The target is a lysozyme from Bacillaceae.

Target sequence: MQPRNPDNVQGLDVSQHQGDINWTLVFEAGKSFVFIKATEGATVKDAKFDFNYTEAQNAGLYVGAYHYAYPESMDDPILEADYFIDTVNGAGGFEGDLRLPPVLDFETNQGGLDKDQLSEWARIWMERVMEQVGIKPIVYTYLDFGRRSLNESLGEYPLWFARYDVQQPEDFSGWSEWRFLQYTNSGRVSGIMGNVDLNDFDGSIETLEQFRIDSMLW

Starting minibinder, the first template: ESFEERLEKLLEKFEEKAEEIRENEGGEGRKKALEKAFKRFLKPLDLLEKVNERAKARKAKKKQ

Predicted starting complex, target first:
Amino acid sequence: MQPRNPDNVQGLDVSQHQGDINWTLVFEAGKSFVFIKATEGATVKDAKFDFNYTEAQNAGLYVGAYHYAYPESMDDPILEADYFIDTVNGAGGFEGDLRLPPVLDFETNQGGLDKDQLSEWARIWMERVMEQVGIKPIVYTYLDFGRRSLNESLGEYPLWFARYDVQQPEDFSGWSEWRFLQYTNSGRVSGIMGNVDLNDFDGSIETLEQFRIDSMLW
Amino acid sequence: ESFEERLEKLLEKFEEKAEEIRENEGGEGRKKALEKAFKRFLKPLDLLEKVNERAKARKAKKKQ
């Protein structure tokens, strides 16, 4: 995949585990975007989602919501997608000037599904979101999970790749490029107590804005 | 890509969708499907204009 560029637009990702965040200080520290945990499985809402989703955008960051998948069977991807959609709609929705596409956080296999089943689980979730929201989602995953658990069918979706301490990430599982790269889980940012995940976007702020527009052209 | 080129791409996508609807729907169903597609097209169109205005503002700031 493409190497990191020092000029890549910088962002972070957070959940309730980051506690109380001063989003003005995060913006002033030079962060341009954030992905924020909304939901997990079919029933769990992140306790800080409403605050983080509103206040990060008010501070001037581009904001996207992510869903932590809990694949137990082939019967639940629609349930998880619908819960995610309802939760985000209750917090201001997917539309707005400073929105990023929604994300499937795909890093567990609770039901022991095989590669084809697990990849189809993700595709069903992605297609449900696309049908209901009109925005092509992003897949978040990491190298070992992708190699063990995913076939190549998800390669048509933009990748948010978790890969630490590398300059040039590996190709895998139908992906030859990344759009977002989570490059550390031990970042320090003004406005946040403790460790936070840090991300590159592959490009400029103008490219990030075009990426958002492109996610709606379908 | 220029703003005009981006706008032309959006218009092409809408035209493709409208042709698909004309081929696959009829009567009131066609009218409803075309209306939905047009409302969907307006969203990225509005965003493209806002993105263009922000890009102009960033360039003006750099000249100061």

Every structure and binding outcome here is computed, and none has been measured.

## Mutant 1: R40Y/V51R

Of the template and R40Y/V51R, the template is by far the better predicted binder. In binder helix 2, R40 hydrogen-bonds to the backbone of target E131, and V51 rests against target E209 and I213. Tyrosine may not reproduce that bond, and arginine puts a long, charged chain where a compact hydrophobic one fits. The mutant has no reliable pose, so either could be responsible.

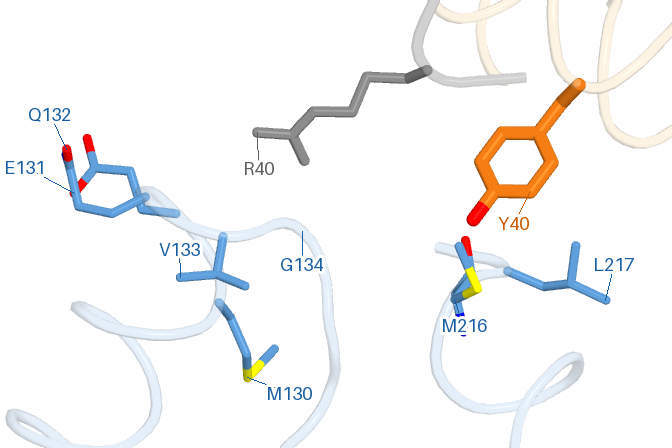
R40Y overlaid on the template pose near target E131, Q132 and G134, with the old side chain gray, the new one orange and target residues blue. Only one of the repeated predictions is pictured each time, with dashes for its possible hydrogen bonds; the text follows the consensus of the predictions, so the two can differ.

## Mutant 2: R40A/R58L

R40A/R58L is predicted to reduce binding sharply, and no trustworthy complex emerges. Alanine removes the side-chain hydrogen bond at binder position 40. Farther along helix 2, R58 lies against target I205 and forms salt bridges with E206 and E209. Leucine might keep the hydrophobic contact but cannot pair with these acids.

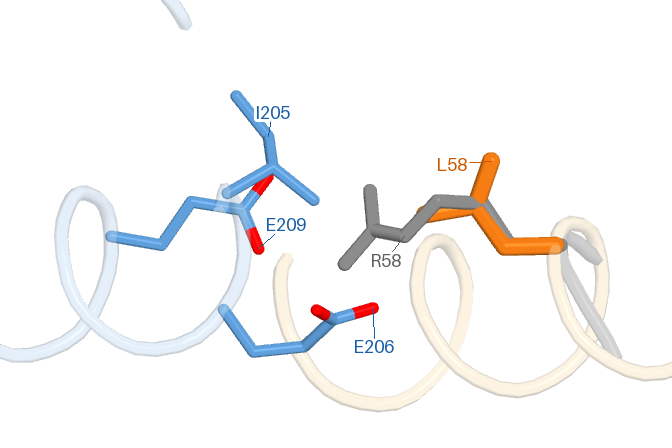
R58L overlaid on the template pose beside target I205, E206 and E209.

## Mutant 3: F3Y/N52H

For F3Y/N52H, predicted binding strength grows. Neither binder position 3 in helix 1 nor 52 in helix 2 touches the target steadily, before or after. Binder F41 newly packs against target L217, so the effect may be indirect, but the contacts do not show how. This mutant becomes the template.

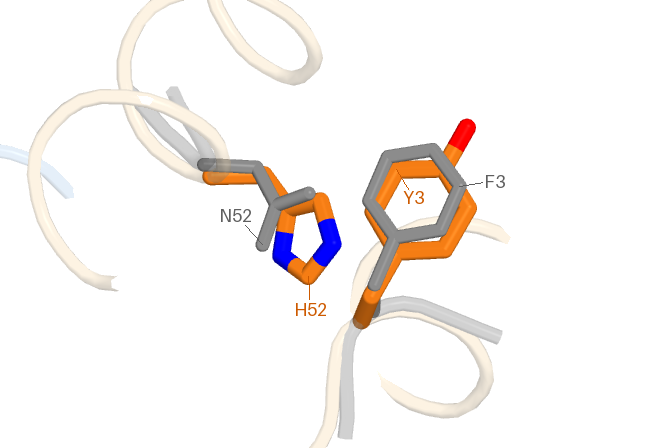
F3Y and N52H, with no target residue close enough to draw.

## Mutant 4: K13N/R54K

With K13N/R54K, modelled binding weakens greatly and the pose becomes uncertain. From helix 1, binder K13 hydrogen-bonds to the backbone of target D214 and M216 and lies along L217 and W218. Asparagine is neutral and probably too short for this. In helix 2, R54 bridges target D97 and E209. Lysine keeps that charge but lacks the broad guanidinium group suited to spanning acids.

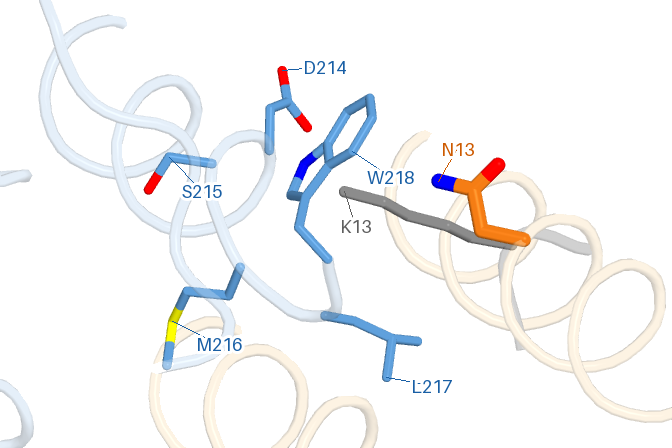
K13N overlaid on the template pose beside target D214 through W218.

## Mutant 5: R6M/K43R

The predicted outcome for R6M/K43R is a loss of affinity. In helix 1, binder M6 gives up the arginine's hydrogen bond to target Q210 while packing on Q210 and I213. In helix 2, R43 keeps the lysine's salt bridge to target E95 and adds a backbone bond to V133. Elsewhere, binder F41 leaves target L217, and binder R54 approaches the like-charged target R212. These shifts may outweigh the new contacts.

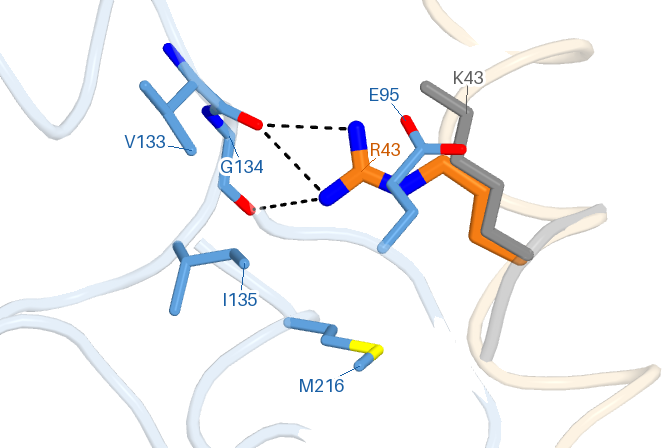
K43R beside target E95, V133 and G134.

## Mutant 6: K13V/L48Y

Between the template and K13V/L48Y, the prediction strongly favors the template. Valine at binder position 13 has no side-chain donor for the target backbone. L48, in binder helix 2, sits against target I213, where tyrosine's larger, polar-tipped ring may fit poorly. With no dependable pose, both explanations are tentative.

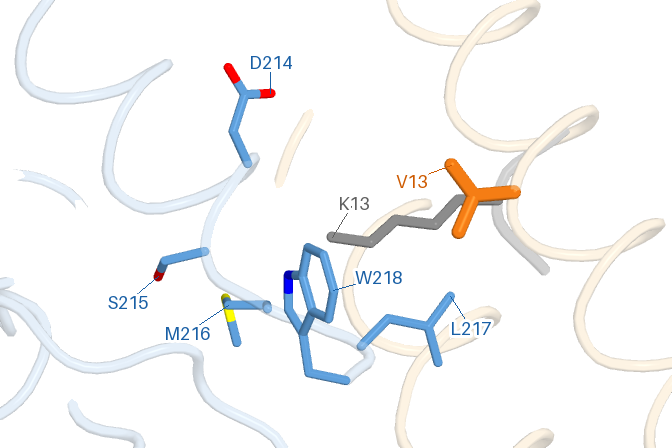
K13V overlaid on the template pose near target D214, M216, L217 and W218.

## Mutant 7: F41Y/K50R

F41Y/K50R is predicted to reduce binding severely, leaving no convincing pose. Both mutations are conservative and lie in helix 2. Binder F41 packs against target L217, where an added hydroxyl could be costly to bury. Binder K50 only grazes target D97, and that contact offers no clear reason for arginine to hurt.

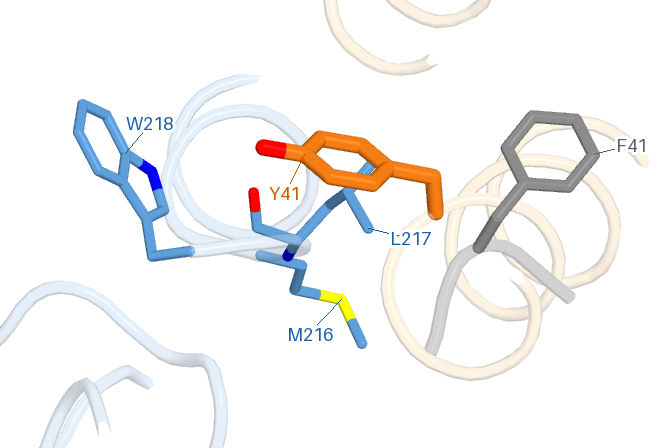
F41Y overlaid on the template pose beside target M216, L217 and W218.

## Mutant 8: R6H/L10W

For R6H/L10W, computed binding strength shrinks dramatically. In helix 1, binder R6 hydrogen-bonds to target Q210, and L10 brushes target L217. Histidine is shorter and mostly neutral, while tryptophan may need more room than is available. The mutant cannot be placed reliably, so crowding is only a guess.

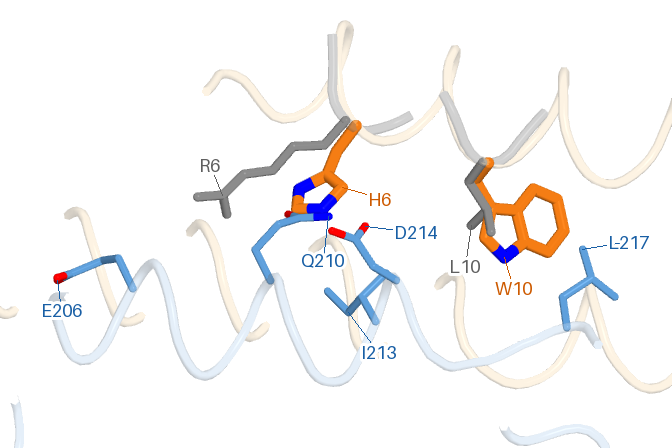
R6H and L10W overlaid on the template pose near target Q210, I213 and L217.

## Mutant 9: R40I/L48F

With R40I/L48F, predicted binding weakens drastically and no pose is dependable. Binder R40 here bonds to the backbone of target E131 and Q132 and rests on G134, and isoleucine's side chain cannot make such bonds. Phenylalanine at binder position 48 may, like tyrosine, be too bulky against target I213, though neither ring is tested alone.

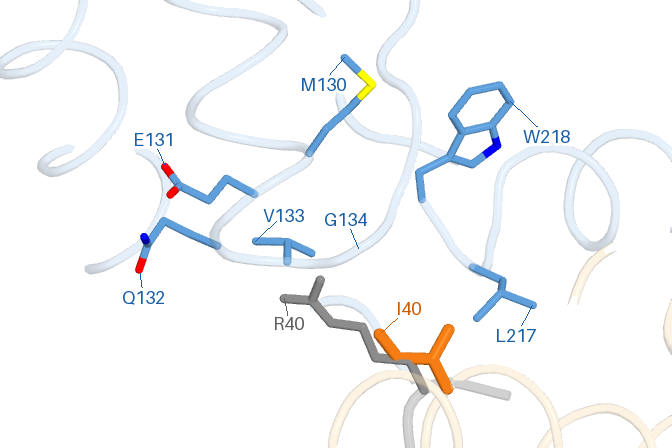
R40I overlaid on the template pose near target E131, Q132 and G134.

## Mutant 10: K13R/P44A

The predicted outcome for K13R/P44A is a gain of affinity. Binder R13 keeps the backbone bonds to target D214 and M216, adds one to I213 and forms a salt bridge with D214, though it no longer packs on W218. Binder A44 touches target M216 as the proline did, and may steady helix 2 by restoring a backbone NH. Either could contribute, and both enter the template.

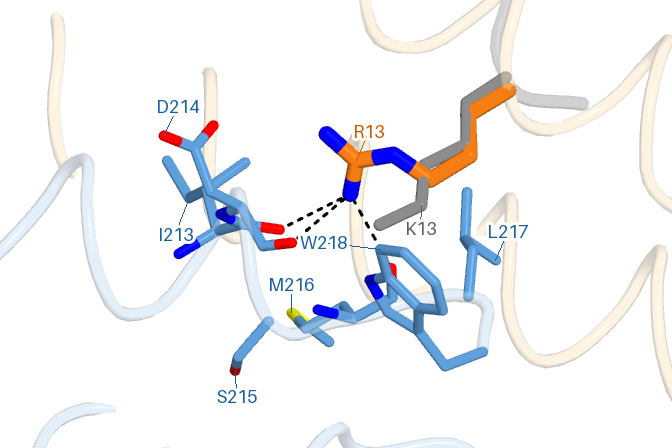
K13R beside target I213, D214, M216 and L217.

## Mutant 11: R13K/A37L

Of the template and R13K/A37L, the mutant is the better predicted binder. Binder K13 gives up the salt bridge to target D214 and the bond to I213, but regains W218. In helix 2, binder L37 only skims target L217, as alanine did, so the contacts hardly explain the gain. Both mutations are carried forward. With lysine restored, the net advance over mutant 3 comes from P44A and A37L together.

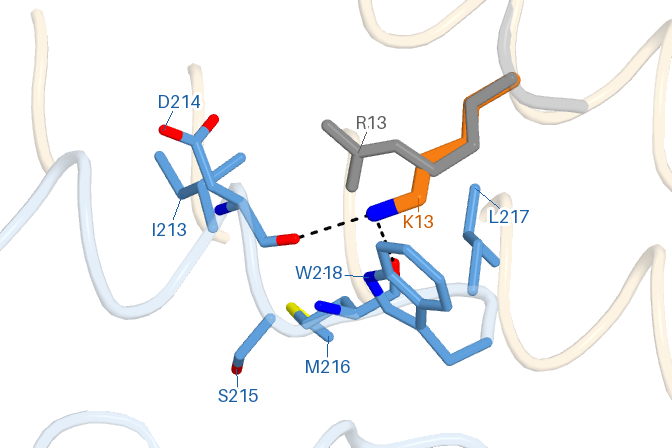
R13K beside target D214, M216, L217 and W218.

## Mutant 12: L37R/R40Q

L37R/R40Q is predicted to reduce binding heavily. Binder R37 just brushes target W218, placing a charge near hydrophobic residues. Binder Q40 trades the arginine's backbone bond to target Q132 for bonds to G134 and M216. In helix 1, K9 loses its salt bridge to target D214, and K13 loses M216 and W218. New contacts from binder R6 and R54 apparently do not compensate for this looser grip on the target's C-terminus.

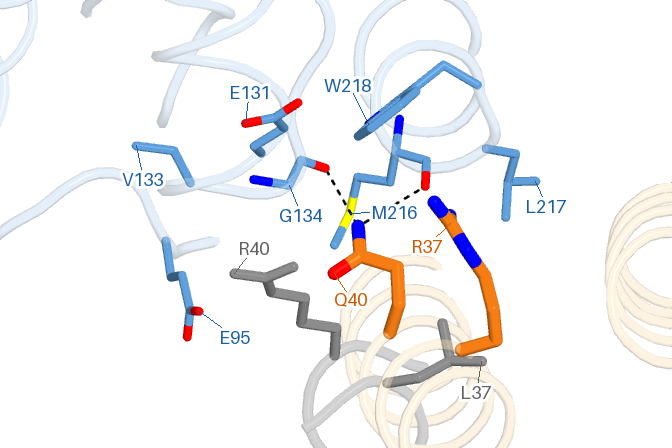
R40Q and L37R near target G134, M216, L217 and W218.

## Mutant 13: R6K/K13R

For R6K/K13R, predicted binding strength stays about the same, and the template is kept. Binder K6 packs against target Q210 without the hydrogen bond. Binder R13 lies along target L217 and W218, now bonding to the L217 backbone instead of D214 and M216. Either long, basic residue seems workable at 13, which hints that P44A matters more than K13R in mutant 10.

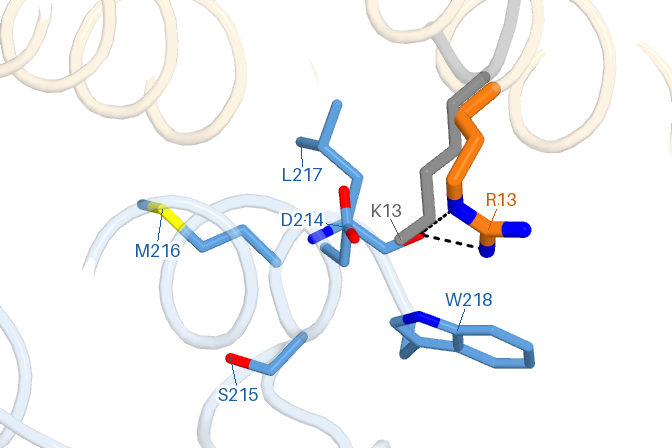
K13R beside target D214, M216, L217 and W218.

## Mutant 14: K13E/R54I

With K13E/R54I, modelled binding weakens steeply. Binder E13 loses the lysine's backbone bonds and packing, and brings a negative charge close to target D214. Binder I54 makes only glancing contacts where arginine hydrogen-bonds to target Y62 and bridges D97 and E209. Both mutations plausibly hurt on this acidic surface, despite new salt bridges from binder R6 to target E209 and binder K36 to target E131.

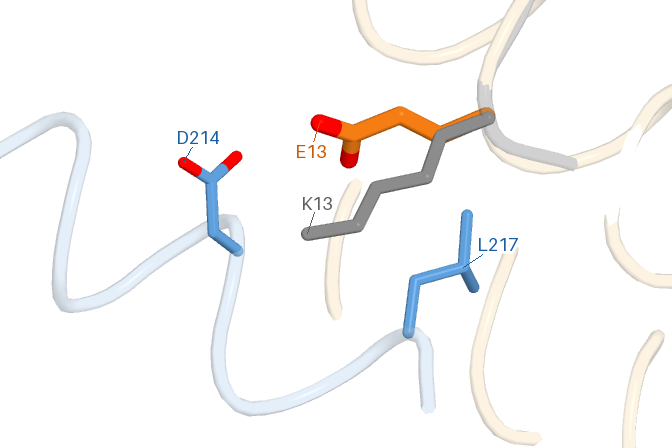
K13E near target D214 and L217, with the template overlaid on the mutant's pose.

## Mutant 15: R6K/K59E

The predicted outcome for R6K/K59E is essentially no change in affinity, so the template stays. Binder position 59, in helix 2, has no steady target contact with either charge. Binder K6 again drops the hydrogen bond to target Q210, and binder K9 loses its salt bridge to target D214. Both interactions appear dispensable here, so the missing Q210 bond is unlikely to explain mutant 5 alone.

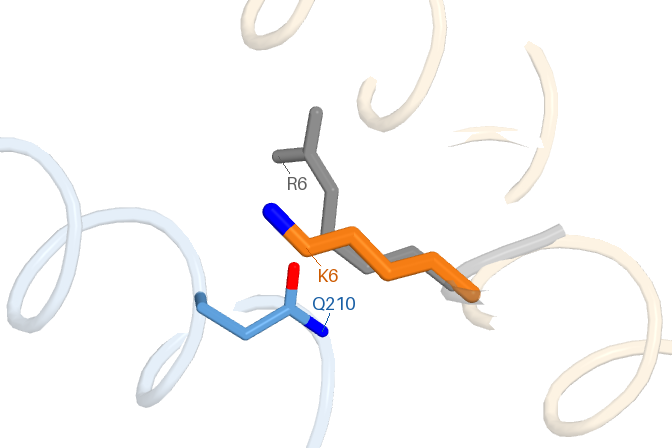
R6K beside target Q210.

## Mutant 16: K17S/V51A

Set against K17S/V51A, the template is much the better predicted binder. In helix 1, binder S17 loses the lysine's bond to the backbone of target W218. Binder A51 keeps target E209 but no longer reaches I213. Binder L10, F14 and L37 gain packing on W218, while R6, K9 and K13 lose polar contacts to target Q210 or D214. The shorter side chains seem to let the interface slip.

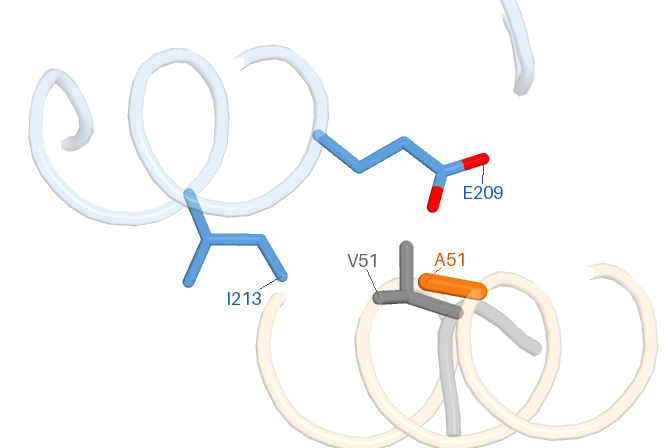
V51A beside target E209 and I213.

## What the target wants

The best design is mutant 11, which carries F3Y/A37L/P44A/N52H and is predicted to bind far better than the start, with a confidently modelled interface.

Final sequence: ESYEERLEKLLEKFEEKAEEIRENEGGEGRKKALEKLFKRFLKALDLLEKVHERAKARKAKKKQ

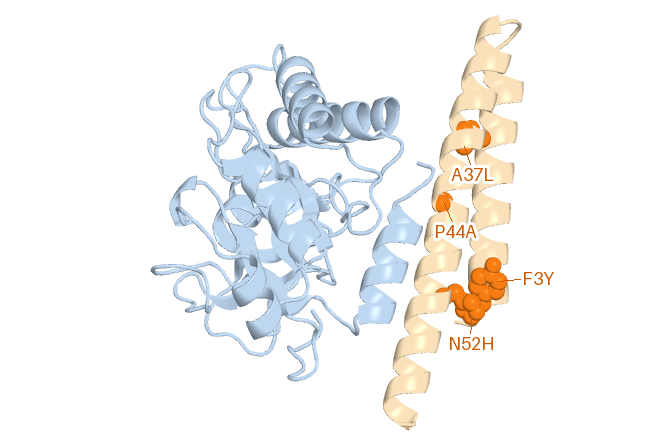
The final complex, with the target pale blue, the binder pale orange and side chains that differ from the start as orange spheres.

The predictions favor long, basic binder side chains around a compact hydrophobic center, although paired mutations leave individual contributions uncertain. Position 13 needs lysine or arginine to reach the backbone of the target's C-terminal residues, supported by K17 at target W218. Binder R40 holds the backbone at target Q132, and every mutant replacing it scores far lower in predicted binding. Binder K43 pairs with target E95, while R54 and R58 serve the acidic patch of D97, E206 and E209.

In the center, the models favor binder L47, L48 and V51 against target I213, L10 and F41 against L217, and A44 against M216. Binder position 6 accepts lysine or arginine, and 59 appears tolerant. The predictions argue against short or acidic residues at binder position 13, removing the arginines at 40, 54 or 58, larger rings at 10, 41 or 48, and shrinking or charging V51. The retained mutations all have little contact with the target or leave it unchanged, so positions that support the interface deserve attention too.